A minibinder against a TetR family regulator

The target was a transcriptional regulator from Pseudomonadota, a member of the TetR family of DNA-binding proteins.

Target sequence: MVRYAHAKEDKEARRDDILGAALCLFLQDTRHLPTVARIAAKAGLAKGTVYLYFNTKEQIFAALLSREWDTLLMEVEASFAEPFEHKETPIARFIDRFAKFLASHPYFLRLDSIGYGQLEANLPTDEFWRFKEAFASALDQAGRTVDTSLALSAGTGLHLLIRSYALARGLWQTLDFPERLRNDTRFADHPLANIDFDAELRSALQEYWHGALTIPA

The site was a largely helical surface with many acidic side chains, several nonpolar ones and a short loop. The binder was a 93-residue miniprotein, which the model could not at first place on the target with confidence.

Starting binder sequence: RRRRRVDDDDIEDAIRNLRRAFDDDDDDDDRRSRRDEREAARALLDVLRGASREQLDSLLSSIFQAIESGESDDFGVKLLSLLLRARRERRRR

Predicted complex (target, then binder):
């Protein structure tokens, strides 16, 4: 019993070490996915040991991104499911926690962007389908919790969450200037230079959820 | 009265113990060093099970910041992986 439990823990710990090393390398160079060899070296593992868990860097990053989305979507679901204090609504709690998650995980939306490019291009069709299906299923579960919490018709919460994600994604991409533009002396006078992502996101979500829930269908 | 709440000193002590076990890599007894590290990692996870969401988020933010600033040593990778595991286990509460 003890030896079997230790072997399972060691396997899970090794998988976690691989994902942690991949994230560490990504945080240092967000423009390129590190190779399996670099991930193995960073994890202190032989390359062959990593291949027992993952065949490609795209599989590693799909697993990493899925884990990050699971964490965020469980936080979103909890925002609507948990009992709340005075002076707080589930919507206000969701907006605050969602924005705080992005602020404390500044890499997240850039990591998420690999799902639209490199993972889509390089994962086999069945694996990419499973990756997308896992995301959609978790989003649907969080959406049903929104429906229950706010007494909405079925499917409404899913659409509210998809649109909230789209706002975050679009604002991020619009305001994510490359360093060569940020370093140009003309950037200080650029109309978007003083727009803060966190403040824009909070305002956009507040306006969207208010409008969406006060406008009759 | 403490409701099984973990304070920051308990977490810092467990991290310090893990670093000590991680850094005490003795070339003459690799099995002993690996066993000690495994035990220290398990102890840290046990402590982190009592940590609040805010405590875990603060630790994660600190390690992300250290990594982004170029302070990515082998211990930092190990600590990150354990913190991410603790975060995953917490969502089951």
């Amino acid at each position: 019993m003890v030896r079997y439990a230790h072997a399972k823990e060691d396997k899970e710990a090794r998988r976690d070490d691989i994902l942690g090393a991949a994230l560490c390398l990504f945080l240092q160079d967000t423009r390129h996915l590190p190779t399996v060899a670099r991930i193995a070296a960073k994890a202190g593992l032989a390359k062959g040991t990593v291949y027992l868990y993952f065949n490609t860097k795209e599989q590693i990053f799909a697993a990493l991104l899925s884990r990050e989305w699971d964490t965020l979507l469980m936080e979103v679901e909890a925002s609507f499911a948990e009992p709340f204090e005075h002076k707080e609504t589930p919507i206000a709690r969701f907006i605050d926690r969602f924005a705080k998650f992005l602020a404390s995980h500044p890499y997240f939306l850039r990591l998420d962007s690999i799902g639209y490019g490199q993972l889509e291009a390089n994962l086999p069709t069945d694996e990419f389908w499973r990756f997308k299906e896992a995301f959609a299923s978790a989003l649907d579960q969080a959406g049903r919790t929104v429906d229950t919490s706010l007494a909405l018709s079925a499917g409404t919460g899913l659409h509210l969450l998809i649109r909230s994600y789209a706002l975050a994604r679009g604002l991020w991409q619009t305001l994510d200037f490359p360093e060569r533009l940020r370093n140009d002396t003309r950037f200080a006078d650029h109309p978007l230079a003083n727009i803060d992502f966190d403040a824009e996101l909070r305002s956009a979500l507040q306006e969207y959820w208010h409008g969406a829930l006060t406008i009759p269908a | 009265r403490r409701r099984r709440r973990v304070d920051d000193d308990d977490i810092e002590d467990a991290i310090r113990n893990l670093r000590r076990a991680f850094d005490d890599d003795d070339d003459d007894d690799d099995r002993r060093s690996r066993r000690d590290e495994r035990e220290a990692a398990r102890a840290l996870l046990d402590v982190l099970r009592g940590a609040s969401r805010e405590q875990l988020d603060s630790l994660l933010s600190s390690i992300f910041q250290a990594i982004e600033s170029g302070e990515s040593d082998d211990f930092g990778v190990k600590l990150l992986s354990l913190l991410l595991r603790a975060r995953r286990e917490r969502r089951r509460r």

All structures and outcomes here came from a prediction model, and none from experiment. Each mutant carried one swap in the binder and was compared with the working design, the best sequence up to that point.

1. Leu80Phe enlarged a nonpolar side chain in the binder's fourth helix, where the leucine had no reliably assigned partners. The mutant underperformed in silico and was dropped. Its placement was also uncertain, so no contact could account for the loss.

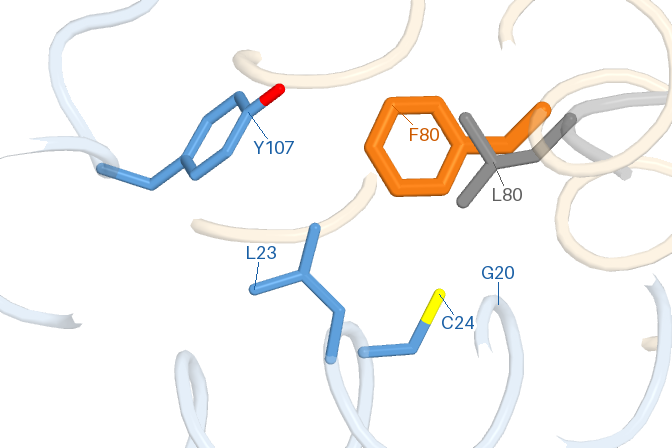
Leu80Phe with target Gly20, Leu23, Cys24 and Tyr107; in the close-ups the old side chain is gray, the new one orange and the target's residues blue. The close-ups each come from a single predicted structure, whose polar contacts are dashed; a bond that most other predictions lack is treated as absent in the text.

2. Ile67Val removed one carbon from a third-helix residue whose contacts were likewise unknown. The swap was predicted to be tolerated, with no real gain, and was not kept. The complex remained poorly defined.

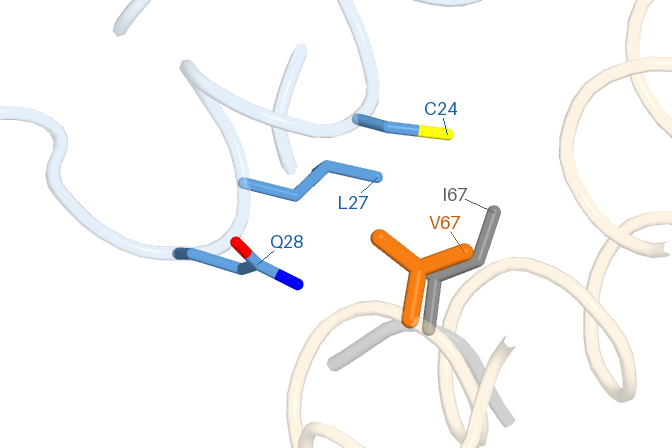
Ile67Val with target Cys24, Leu27 and Gln28.

3. Arg87Lys, in the fourth helix, kept the positive charge but exchanged a guanidinium group for an amine. The arginine had no established partner. The mutant was inferior by the score and was discarded. Lysine offers fewer hydrogen bonds, but without a trustworthy structure the cause stayed open.

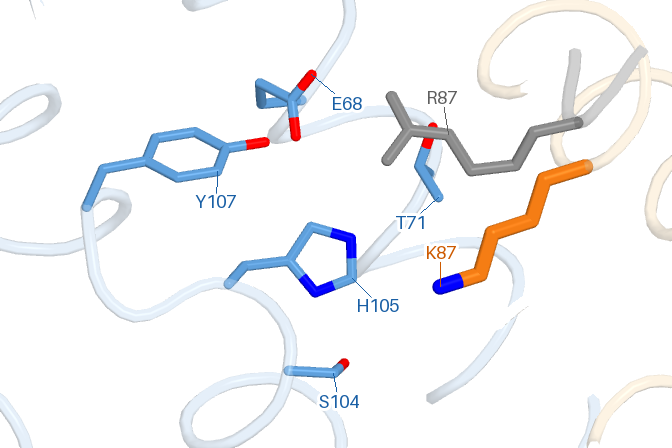
Arg87Lys with target Glu68, Thr71, Ser104, His105 and Tyr107.

4. Ser61Asn put an amide in place of a third-helix hydroxyl with no defined contacts. The modelled interaction was essentially unchanged, and the serine stayed. The asparagine only grazed target Ala103, Ser104 and Pro106, apparently too lightly to matter.

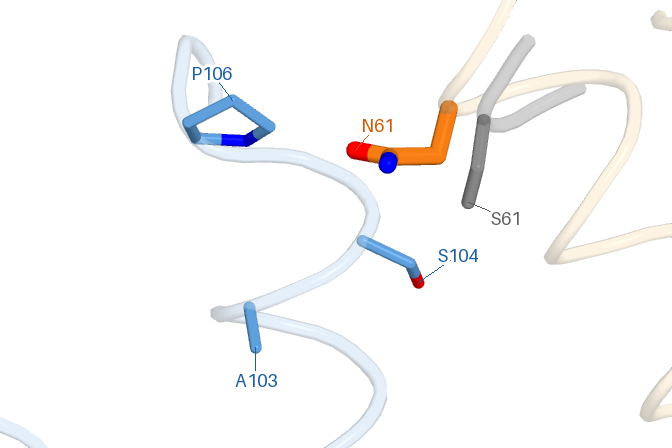
Ser61Asn with target Ala103, Ser104 and Pro106.

5. Ser81Leu replaced a small polar residue of the fourth helix, also without known partners, with a larger nonpolar one. The swap was predicted to be damaging and was set aside. The binder still had no dependable position from which to read a reason.

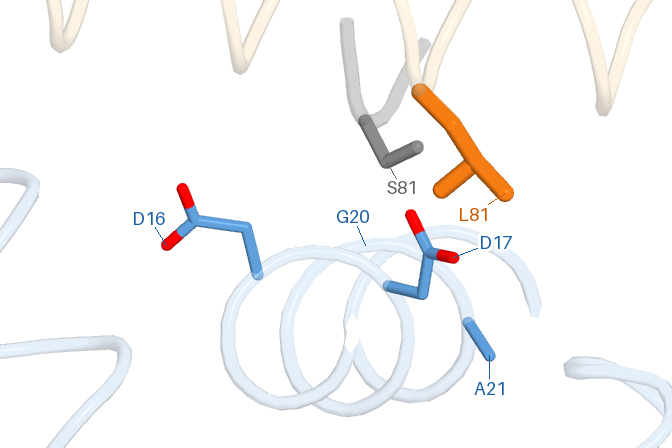
Ser81Leu with target Asp16, Asp17, Gly20 and Ala21.

6. Ile67Met exchanged the branched isoleucine, its contacts still unresolved, for a flexible, unbranched side chain. The mutant performed about as well in silico as the working design, which was retained. Like valine, methionine left the binder's position unsettled.

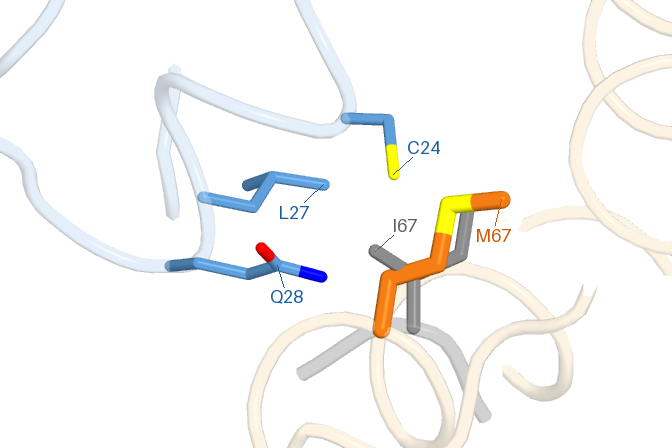
Ile67Met with target Cys24, Leu27 and Gln28.

7. Asp57Asn removed a negative charge from the third helix with little change in shape. The aspartate had no assignable contacts. The modelled interaction became far stronger, and this mutant became the working design. The binder now took a defined position, with Asn57 hydrogen-bonded to target Glu75. An aspartate would probably have repelled that carboxylate, whereas an amide could donate a hydrogen bond to it.

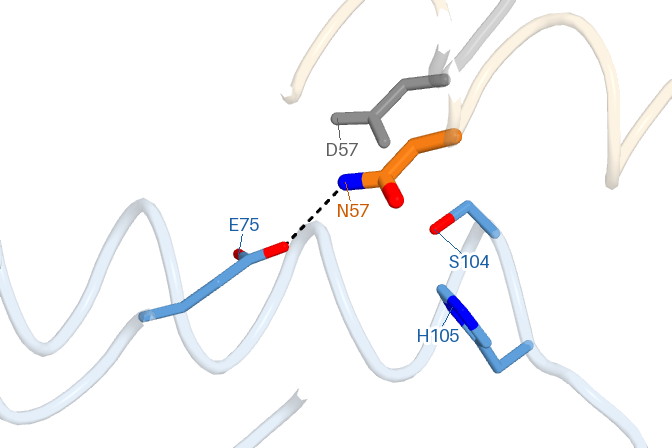
Asp57Asn with target Glu75, Ser104 and His105.

8. Arg87His shortened a side chain that now lay against target Thr71 and hydrogen-bonded to target His105. The mutant was far inferior by the score and was rejected. The model could no longer place the binder reliably. Since lysine had also fared worse, albeit in the starting sequence, the position probably called for both the reach of arginine and its guanidinium group.

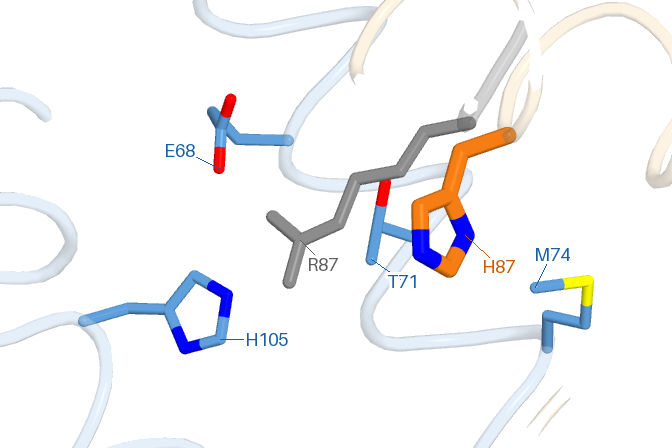
Arg87His with target Glu68, Thr71, Met74 and His105.

9. Leu84Thr put a smaller, more polar residue in the fourth helix, where the leucine rested against target Leu19. The swap was predicted to be severely damaging, and leucine was kept. The complex lost its defined arrangement. Threonine was probably too short to preserve the nonpolar contact, and its β-branch also suits a helix less well.

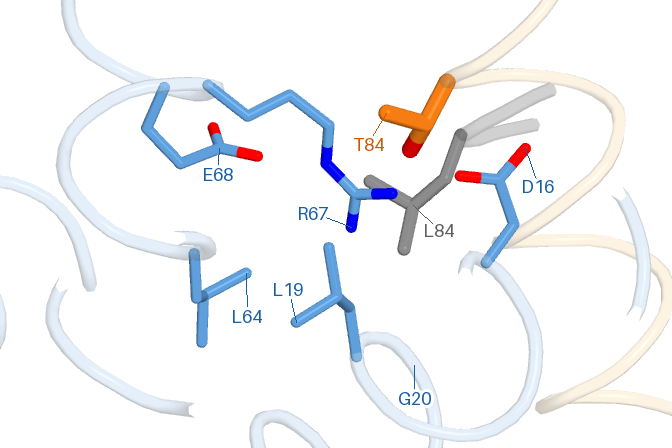
Leu84Thr with target Asp16, Leu19, Gly20, Leu64, Arg67 and Glu68.

10. Asn57Ser exchanged the amide bonded to target Glu75 for a shorter hydroxyl side chain. The mutant underperformed in silico by a wide margin and was not adopted. Serine lost that bond and merely brushed target Ser104. Elsewhere, binder Leu60 and Ser61 left target His105 and Ser104, respectively, and binder Phe64 moved from target Leu27 to His105. Binder Glu68 met Leu27 instead, and binder Arg42 formed a salt bridge with target Glu9. Removing the aspartate's charge thus seemed insufficient: position 57 apparently also needed a donor long enough to reach Glu75.

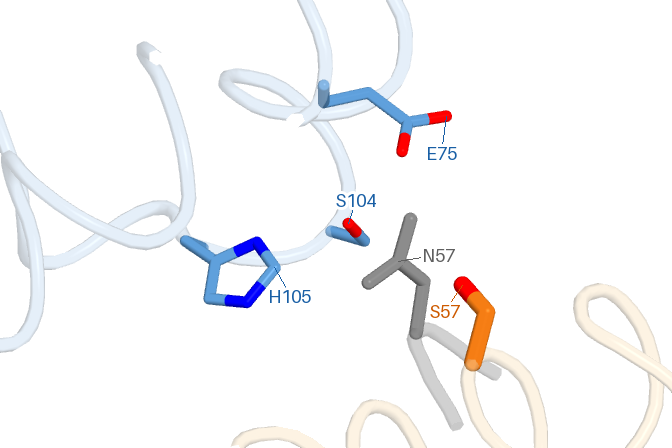
Asn57Ser with target Glu75, Ser104 and His105.

11. Arg85Met placed a long, neutral side chain in the fourth helix, where the arginine formed a salt bridge with target Glu9 and lay against target Asp16. The modelled interaction grew much weaker, so the arginine remained. No credible placement survived. Methionine could mimic the arginine's hydrocarbon stem but not its charge, which this acidic patch probably required.

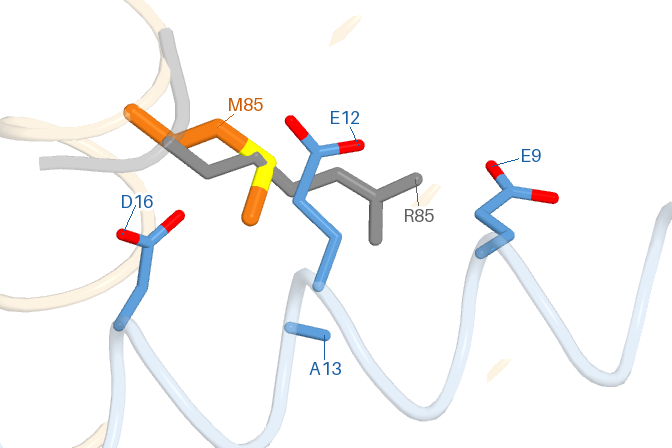
Arg85Met with target Glu9, Glu12, Ala13 and Asp16.

12. Val77Asp introduced a carboxylate at a fourth-helix position that touched target Ala21, Cys24 and Lys42. The mutant was markedly inferior by the score and was abandoned. The binder's position again became uncertain. Although the lysine offered an opposite charge, the cost of stripping water from an aspartate beside alanine and cysteine probably outweighed any attraction.

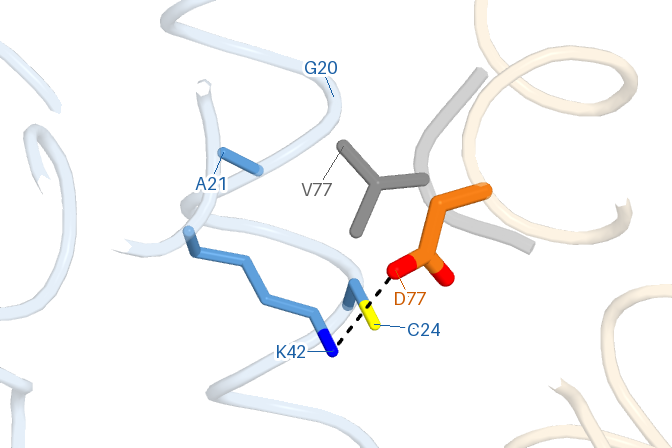
Val77Asp with target Gly20, Ala21, Cys24 and Lys42.

13. Ser61Tyr installed an aromatic ring where the serine touched target Ser104. The mutant outperformed the working design in silico and replaced it, carrying Asn57 along. Tyrosine kept the Ser104 contact and added one with Pro106 in the target's loop. Aromatic rings pair well with proline, and this broad face probably covered the loop better than serine had, or than asparagine had in the starting sequence.

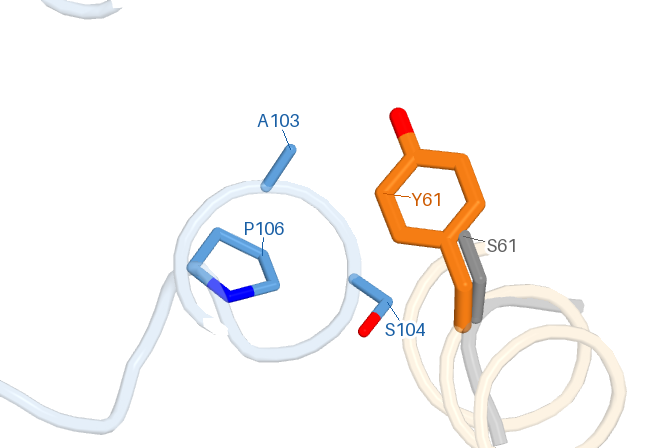
Ser61Tyr with target Ala103, Ser104 and Pro106.

14. Val77Ala trimmed two methyl groups from the valine that met target Ala21, Cys24 and Lys42. The swap was predicted to be advantageous and joined Asn57 and Tyr61 in the working design. Alanine gave up Ala21 but kept the other two contacts, while binder Ser81 gained a hydrogen bond to the backbone of target Asp17. The smaller, helix-favoring residue may have let the helices settle closer together, without the charge that aspartate had brought.

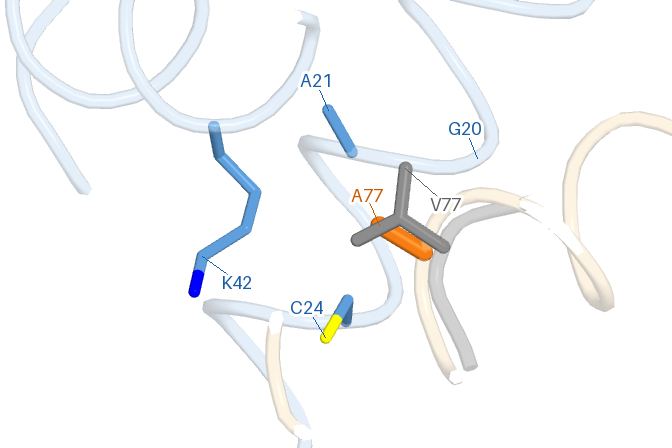
Val77Ala with target Gly20, Ala21, Cys24 and Lys42.

15. Leu84Phe substituted an aromatic ring for the leucine in contact with target Leu19. The modelled interaction weakened, and the swap was not retained. Phenylalanine touched more of the target: Asp16, Leu19, Gly20, Leu23, Leu64 and Arg67. Binder Arg91 gained a hydrogen bond to target Thr71, but binder Arg88 lost its contact with target Arg67. The ring may have crowded this spot, so that leucine fitted better than either the smaller threonine or the larger phenylalanine.

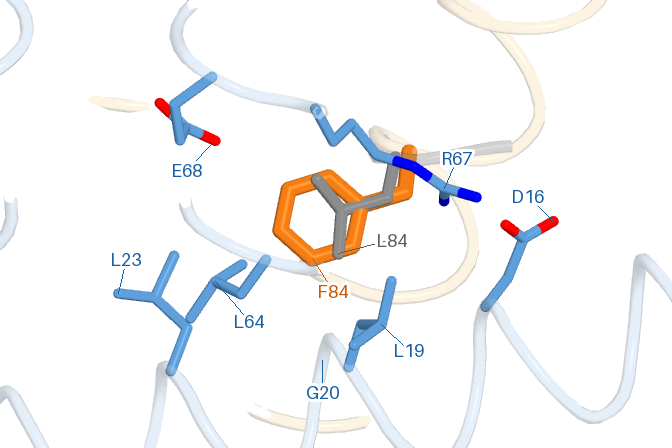
Leu84Phe with target Asp16, Leu19, Gly20, Leu23, Leu64, Arg67 and Glu68.

The best design overall was Asp57Asn/Ser61Tyr/Val77Ala. It was far superior to the start by the score, and its interface was predicted with confidence.

Final binder sequence: RRRRRVDDDDIEDAIRNLRRAFDDDDDDDDRRSRRDEREAARALLDVLRGASREQLNSLLYSIFQAIESGESDDFGAKLLSLLLRARRERRRR

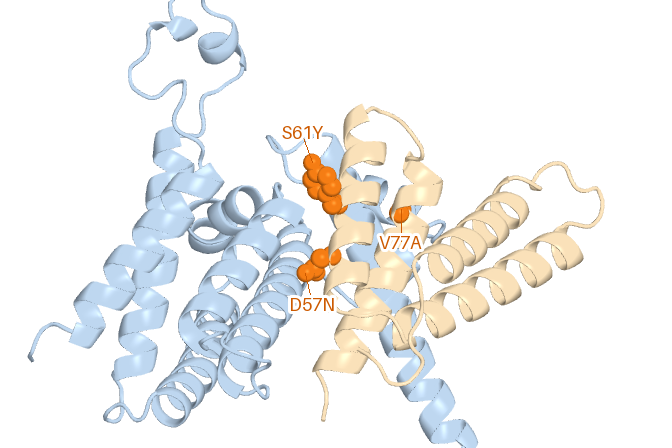
The final complex, with the target pale blue, the binder pale orange and the side chains that differ from the start as orange spheres.

The predictions favored a binder that met this target with two helices. On the third helix, they favored a neutral amide at position 57, facing target Glu75, and an aromatic ring at 61, against target Ser104 and Pro106. Binder Leu60, Phe64 and Ile67 extended the nonpolar face from that loop toward target Leu27 and Cys24, though their individual contributions were not established.

On the fourth helix, the predictions favored a small nonpolar residue at 77 and leucine at 84, with arginine at 85 for target Glu9 and at 87 for target Thr71 and His105. Binder Leu80 lay against target Gly20, Leu23 and Cys24, and binder Ser81 bonded to target Asp17; bulkier residues at both had fared worse, though only in the poorly placed starting design. Untested salt bridges joined binder Asp74 to target Lys42, binder Arg88 to target Glu9, Glu12 and Asp16, and binder Arg91 to target Asp70. The changes to avoid, by these predictions, were aspartate at 57 or 77, serine at 57, a smaller polar or larger aromatic residue at 84, and loss of the arginine at 85 or 87.